# A minibinder at the edge of a phosphoesterase sheet

Our target is a phosphoesterase from Bacteroidota, or possibly one domain of it. The site centres on an exposed beta strand near the end of the chain, with a helix to one side and more strands to the other. All the structures and outcomes we will discuss are computed, so take them as plausible predictions that no experiment has checked.

Here is the target: MKKIGIISDTHGFWDKAFKRYFSECDEIWHAGDIGHLNIIDQLKEIAPLKAVFGNIDNNIIRQEYQEDEVFEYKNQKIFITHIAGKLGSYYKNCREKIALHKPDILICGHSHICKVAYDKKHQLLYINPGAAGIIGFHKVRTIIRLELNDDGINNLEVIELKRKLS

And here is the starting binder, 66 residues long: QPARPDGDFIVRIENYRPDEPRRVSYWSSDGRRVRSLEATPEQIEALFSKPDPEAKEAYLDALLRQ

This is the structural model for those sequences.
Amino acid sequence: MKKIGIISDTHGFWDKAFKRYFSECDEIWHAGDIGHLNIIDQLKEIAPLKAVFGNIDNNIIRQEYQEDEVFEYKNQKIFITHIAGKLGSYYKNCREKIALHKPDILICGHSHICKVAYDKKHQLLYINPGAAGIIGFHKVRTIIRLELNDDGINNLEVIELKRKLS
Amino acid sequence: QPARPDGDFIVRIENYRPDEPRRVSYWSSDGRRVRSLEATPEQIEALFSKPDPEAKEAYLDALLRQ
Repeated sequence: MKKIGIISDTHGFWDKAFKRYFSECDEIWHAGDIGHLNIIDQLKEIAPLKAVFGNIDNNIIRQEYQEDEVFEYKNQKIFITHIAGKLGSYYKNCREKIALHKPDILICGHSHICKVAYDKKHQLLYINPGAAGIIGFHKVRTIIRLELNDDGINNLEVIELKRKLS
Repeated sequence: QPARPDGDFIVRIENYRPDEPRRVSYWSSDGRRVRSLEATPEQIEALFSKPDPEAKEAYLDALLRQ
């Protein structure tokens, strides 16, 4: 069983809550729009990091990270990409990658809308952890934790963070 | 169980499967109690479609009263 922290759209904003909620995680997965290398450095101090770049990420981040991450863990195929489109109505290039890799779990960001739902058409669990940062139109900052085992997701937690106004 | 910092809202789904009812747990508004209920896949999807923690908590509280 692996404990996974899932975060996206930090846009360079670090919150000590990320360390607090991810301190027991075995891995952290970042779905893009990282915003600054300090986010990467701080997440790596907590746990091994898998990350993709997003549309706002600069060339330094794009040289270190890929547009997509595809890997397997505990018989689950994971596909992480920043821009996927809407649940079930993905952009054409994302649909082509879904058909190629046939993931069990799609993790994306970009919309800043936290959503976990099963896509029956593509036979995958859709996860957008929402935006963890303060930049954008979202009113709620979010991160996700989950536990993976051979049978799938053991526990899934949506953590809705207080806006950092104090 | 993860601690609930002041103002954060946490919803937990045990053994998440998209086609089966699951135990859902959440913190009370005062952060002192964990409340639990069994939710159908449709209710879990509706929960994730709520726009903010207040709406999510109100939805779960309404389900508990059934």

The binder lays its first strand alongside the target's, making backbone hydrogen bonds with Leu156, Val158 and Glu160. A loop flanks each end of that binder strand, and two binder helices sit nearby. Arg20, Tyr21 and everything numbered above 100 belong to the target, while every swap is in the binder. Each variant is built on the best design so far, the parent, and judged against it.

## The paired strand and its flanking loops

Let's begin with Asp8Phe, in the loop leading into the strand. The aspartate forms a salt bridge with target Arg20, hydrogen bonds to Tyr21 and the Lys162 backbone, and rests against Tyr21 and Leu161. The swap is computed to be unfavorable. Phenylalanine still lies against Tyr21 and Leu161, but its ring apparently offers too little to replace the polar bonds.

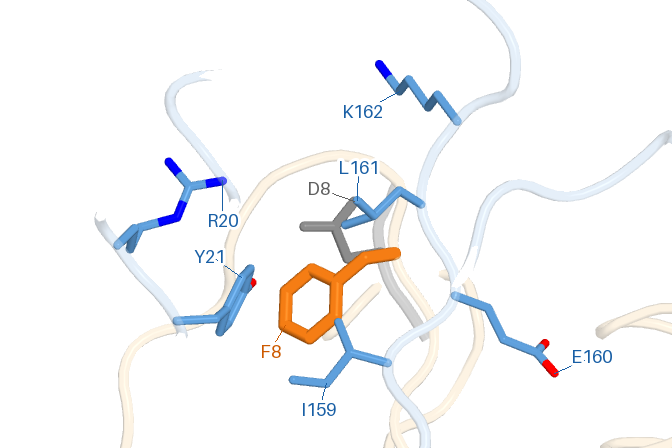
Asp8Phe near target Arg20, Tyr21, Leu161 and Lys162, with the old side chain in gray, the new one in orange and target residues in blue. Only one of the repeated predictions is pictured each time, with dashes for its possible hydrogen bonds; the text counts only contacts that most of the models share.

On the strand itself we have Arg12Asn. The arginine stretches over target Asn155 and Glu157, pairing its charge with the glutamate. Computed binding goes down. Asparagine touches Glu157 and hydrogen bonds to it, but the salt bridge and the Asn155 contact disappear, as does the bond from binder Arg17 to Ile153. A short, neutral side chain probably covers this acidic spot less well.

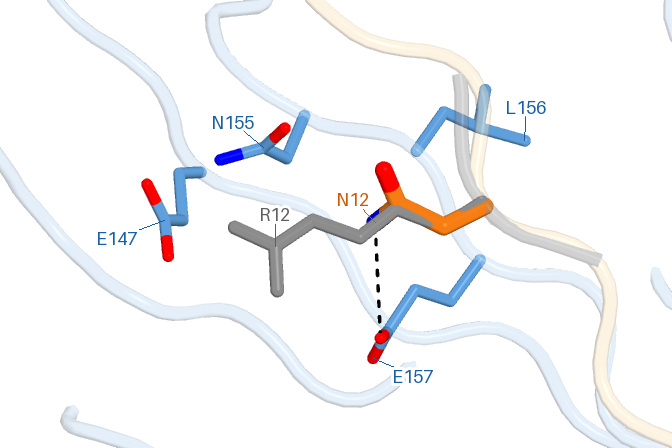
Arg12Asn beside target Asn155, Leu156 and Glu157.

Asp8Val + Pro53Arg replaces that well-connected aspartate along with a proline in the second helix, which leans on target Val140 and Glu160. Predicted binding hardly moves, and we keep the parent. Valine touches only Tyr21, the arginine just grazes the proline's old partners, and binder Ile10 trades Tyr21 for Glu157. The contacts don't explain why these losses are tolerated.

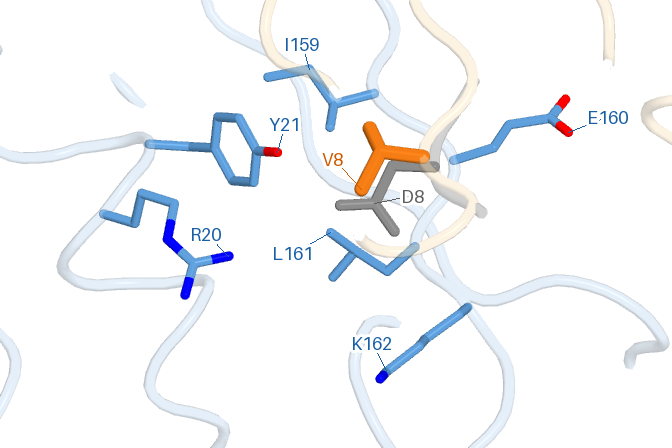
Asp8Val with target Arg20, Tyr21 and Ile159 through Lys162.

In the loop after the strand, Pro18Ile changes a residue that rests on target Tyr118. It is computed to be neutral and is not kept. Isoleucine meets the same ring, while nearby backbone hydrogen bonds rearrange. Either nonpolar side chain seems able to serve here.

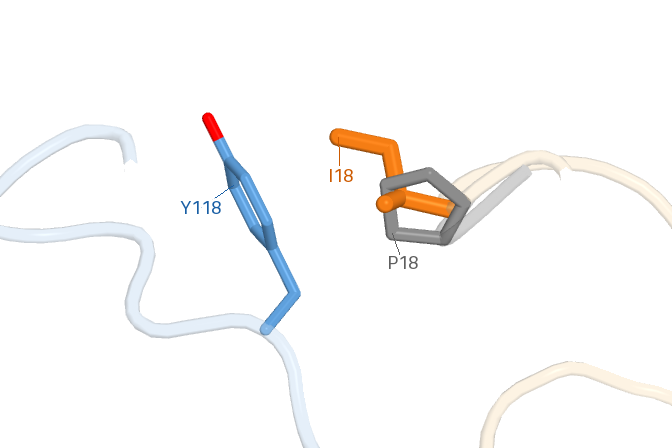
Pro18Ile next to target Tyr118.

What about Tyr16Ala? This loop tyrosine nestles among target Val116, Leu125 and Ile153, and its backbone bonds to that of Ile153. We get a predicted loss. Alanine scarcely reaches Leu125 and Ile153, and both it and binder Arg17 lack the parent's hydrogen bonds to Ile153. The large ring likely covers a hydrophobic patch and steadies the loop at the same time.

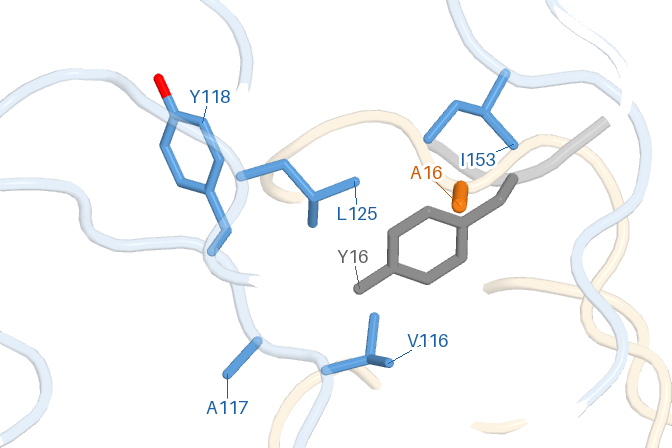
Tyr16Ala among target Val116, Tyr118, Leu125 and Ile153.

## The helices and the strand beside them

Now move to the first helix for Phe48Leu. The phenylalanine presses against target Val116 and Val158. This swap is computed to be strongly favorable, and it becomes the parent. Leucine touches the same valines, and binder Pro53 comes off Val140, so the contacts alone don't account for the gain. Perhaps a smaller, branched side chain fits this surface more comfortably than a broad ring.

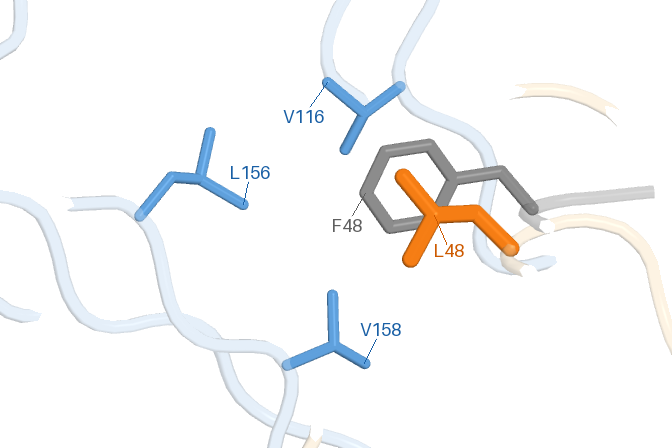
Phe48Leu facing target Val116, Leu156 and Val158.

With Leu48 in place, consider Val34Tyr + Lys56Tyr. Val34 is in a loop with no lasting target contact, while Lys56, in the second helix, forms a salt bridge with target Glu160. The pair gives a predicted loss. Tyr34 makes no lasting contact either, and Tyr56 only brushes Val158 and Glu160. Binder Leu48 shifts from Val158 to Leu156 and gains a backbone bond to Val116. The missing charge pair or the shifted helix may be responsible, but we can't separate the swaps.

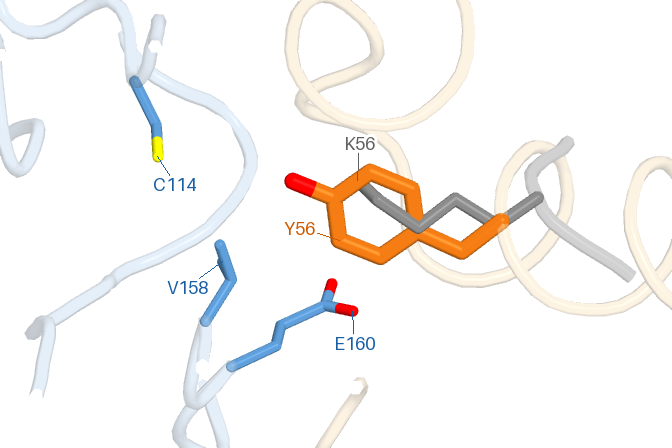
Lys56Tyr near target Cys114, Val158 and Glu160.

Arg12Gly removes the strand side chain that lies across target Asn155 and Glu157. This is computed to be unfavorable. Glycine makes only glancing contact with Leu156 and Glu157. As with asparagine, lost reach and charge are the likely cause, and glycine is also a poor strand former.

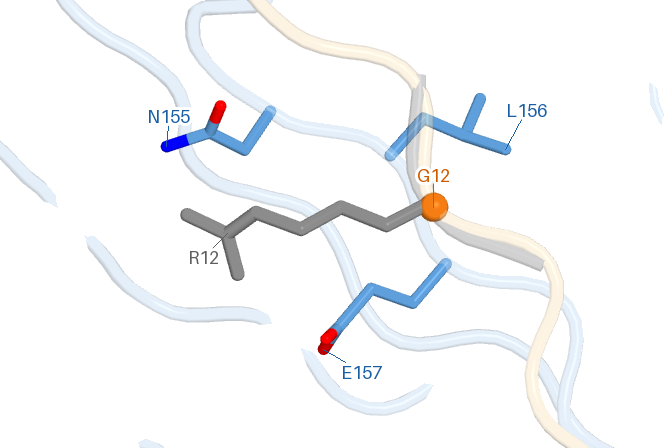
Arg12Gly opposite target Asn155, Leu156 and Glu157.

Glu45Asp shortens an acidic residue of the first helix that touches target Ala117. Computed binding stays about level, so the parent stands. Aspartate is barely within reach of Val116 and Ala117, which suggests the original contact contributes little.

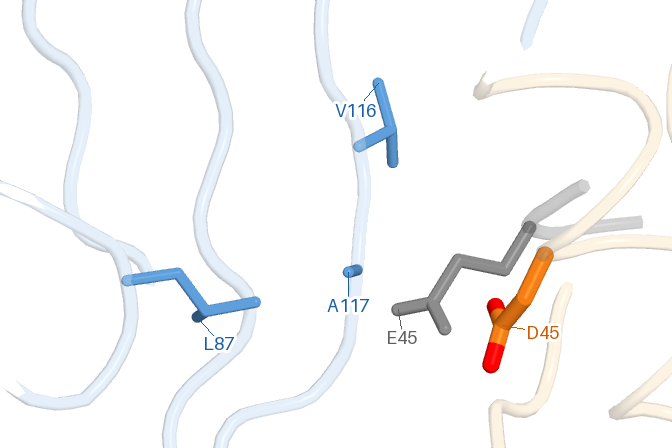
Glu45Asp with target Leu87, Val116 and Ala117.

Pro53Phe puts a ring where the parent's proline rests on target Glu160. The prediction is essentially unchanged, and the swap is set aside. The new residue's backbone hydrogen bonds to Glu160, something proline cannot do because it has no amide hydrogen. Meanwhile binder Leu48 loses its packing with Val158, and Lys56 its packing with Glu160, so the effects may cancel.

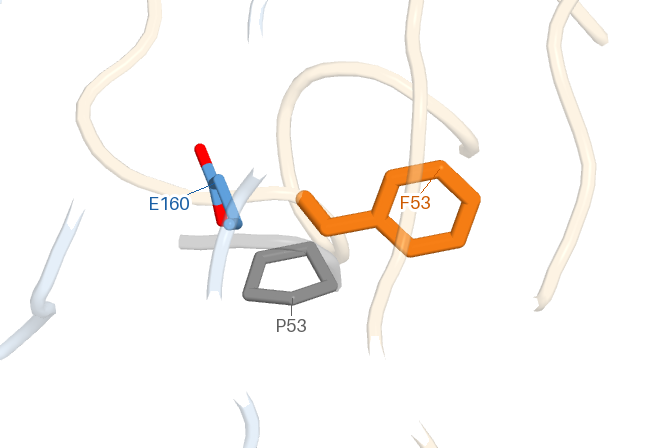
Pro53Phe beside target Glu160.

Next comes Tyr26Val + Leu48Met. Tyr26, on the binder's second strand, lightly touches target Glu160, and Leu48 sits on Val116 and Val158. Here computed binding drops. Val26 has no steady partner on the target, and methionine holds Val158 but lets go of Val116. A poorer fit at position 48 is plausible, though removing the tyrosine could matter too.

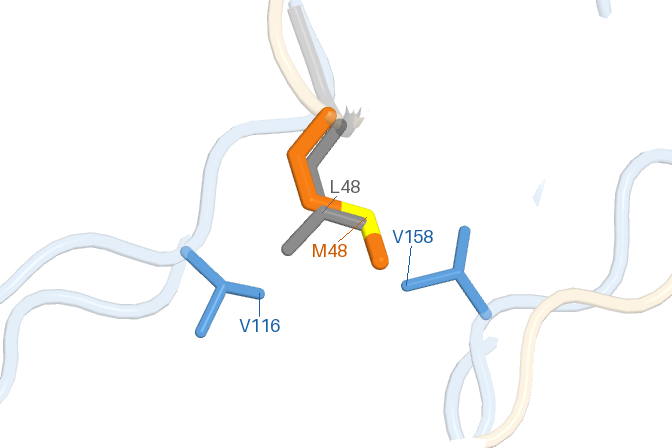
Leu48Met against target Val116 and Val158.

## The loops around the rim

Asp8Tyr + Asn15Arg alters both ends of the paired strand. Asp8 has its polar links to target Arg20, Tyr21 and Lys162, and Asn15 bonds backbone to backbone with Asn154. The result is a large predicted loss. Tyr8 only skims Tyr21 and Glu160, and Arg15 does the same at Ile153 and Asn154. Binder Asp6 takes over the salt bridge to Arg20, while Ile13 and Glu14 form backbone bonds to Asn155. The strand seems to settle into a less suitable pairing, and either swap could be behind that.

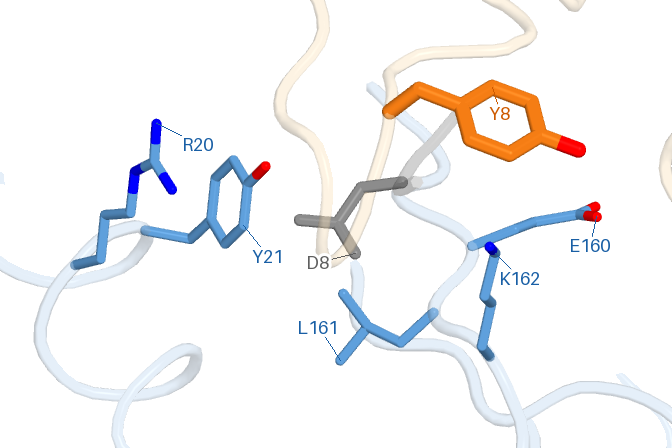
Asp8Tyr near target Arg20, Tyr21 and Glu160 through Lys162.

Just before the second helix, Asp52Asn takes the charge off a loop residue that grazes target Glu160. It is computed to be unfavorable. Asparagine makes only faint contact with Val140 and Glu160, binder Pro53 regains Val140, and Leu48 leaves Val158. You might expect that removing an acid near a glutamate would help, and the contacts give no clear reason why it doesn't. One possibility is that aspartate stabilizes the start of the helix.

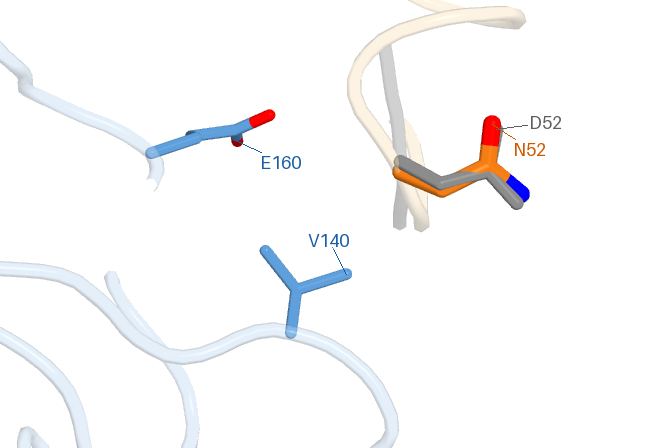
Asp52Asn with target Val140 and Glu160.

In Asp8Asn + Arg17Tyr, the aspartate facing target Arg20 becomes an amide of similar shape, and the arginine bonded to the Ile153 backbone becomes aromatic. Predicted binding is about the same, and the parent stays. Asn8 keeps the hydrogen bond to Tyr21 and the Leu161 contact, while Tyr17 finds no stable partner. Elsewhere, binder Asp19 pairs with Lys120 and Tyr26 bonds to Glu160, which may compensate. Once again, a variant gets by without the salt bridge from position 8.

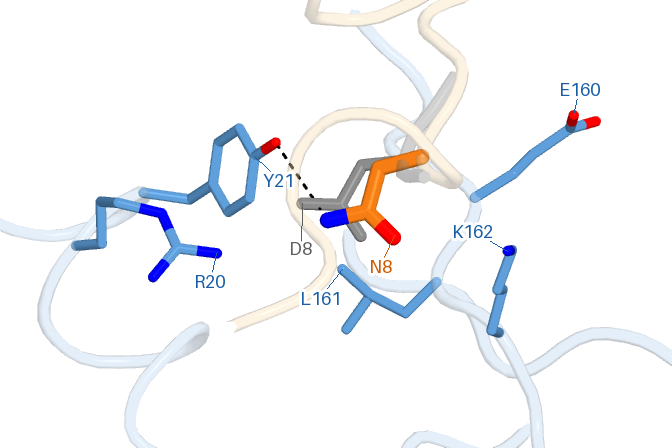
Asp8Asn beside target Arg20, Tyr21, Leu161 and Lys162.

## Around target Glu160 and across the sheet

Take Ile13Val + Pro53Ser. Ile13 pairs its backbone with target Leu156, and Pro53 lies against Glu160. Computed binding goes up, and both swaps join Leu48 in the parent. Val13 preserves the strand pairing. Ser53 stays against Glu160 and hydrogen bonds to it through both backbone and side chain, while binder Lys56 gives up Glu160 and Leu48 loses Val158. Those serine bonds are an attractive explanation, since a helix start with a small hydroxyl suits a carboxylate, but neither swap is tested alone.

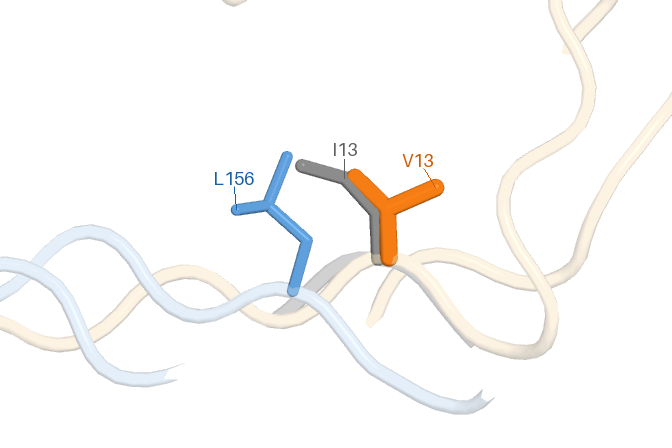
Ile13Val across from target Leu156.

Gln43Glu adds a negative charge to the first helix, at a position with no lasting target contact. There is no appreciable predicted change, and it isn't carried forward. The glutamate doesn't engage the target either, which is presumably why it matters so little.

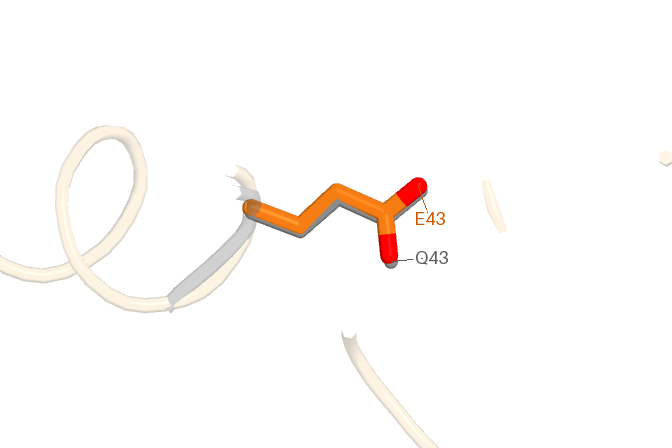
Gln43Glu, with no target residue near enough to be drawn.

Lys56Glu reverses the charge of a lysine that, in this parent, merely brushes target Val158. Computed binding holds roughly steady, leaving the parent in place. Glu56 lightly touches Lys115, and contacts shuffle elsewhere: binder Asp19 pairs with Lys120, for example, while Ser53 loses its backbone bond to Glu160. With the lysine's salt bridge already gone, its charge seems dispensable.

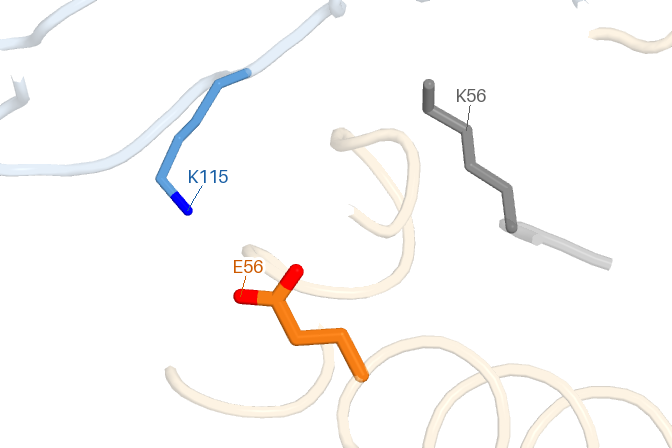
Lys56Glu near target Lys115, with the old binder laid onto the new pose.

Tyr16Leu + Lys56Leu places leucine at two sites. Tyr16 now lies on target Leu125 and Ile153, and Lys56 is at the fringe of Val158. The combination is computed to be strongly unfavorable. Leu16 keeps the tyrosine's partners and its backbone bond, Leu56 has no steady target contact, and binder Ser53 no longer sits snugly against Glu160. These modest changes don't explain so large a drop. The earlier alanine result makes the missing ring a suspect, but Leu56 may share the blame.

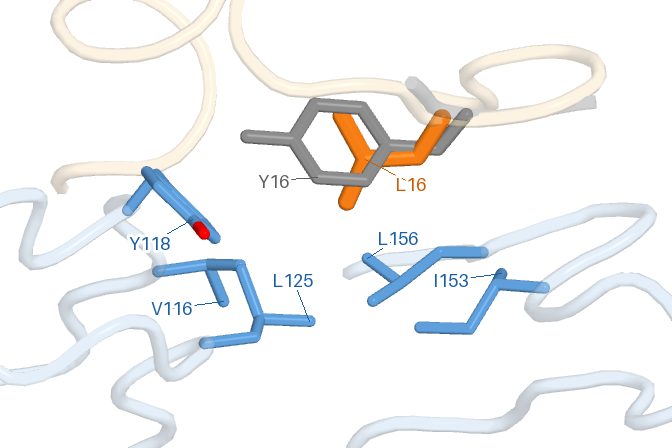
Tyr16Leu among target Val116, Tyr118, Leu125, Ile153 and Leu156.

## The interface as a whole

The best design is Ile13Val + Phe48Leu + Pro53Ser, a large predicted gain over the start.

Its sequence is: QPARPDGDFIVRVENYRPDEPRRVSYWSSDGRRVRSLEATPEQIEALLSKPDSEAKEAYLDALLRQ

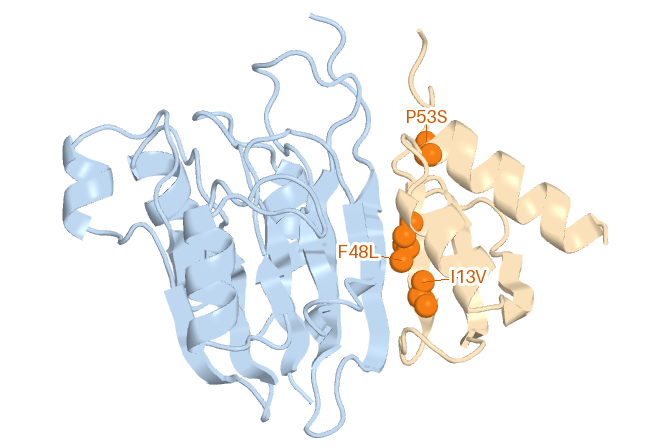
The whole final complex, with the target in pale blue, the binder in pale orange and side chains that differ from the start as orange spheres.

So what does this target want? The predictions favor a binder whose backbone, from position 9 to 16, pairs with the target from Glu160 back to Ile153. Along that stretch they favor a long, positive side chain at 12, over Asn155 and Glu157, and tyrosine at 16, on Leu125 and Ile153. Binder Ile10 adds nonpolar contact, though it is never varied, and proline or isoleucine at 18 can cover Tyr118. Aspartate suits position 8 beside target Arg20 and Tyr21, with asparagine and valine tolerated in paired swaps.

In the helices, the clearest predicted preference is for leucine over phenylalanine at 48, against target Val116. Serine at 53, bonded to Glu160, is favored in company with valine at 13. Positions 43 and 45 accept conservative changes, and 56 accepts a reversed charge once it has left Glu160.

Finally, the predictions argue against an aromatic ring at 8, a short side chain at 12, a smaller residue at 16, and asparagine in place of the aspartate at 52.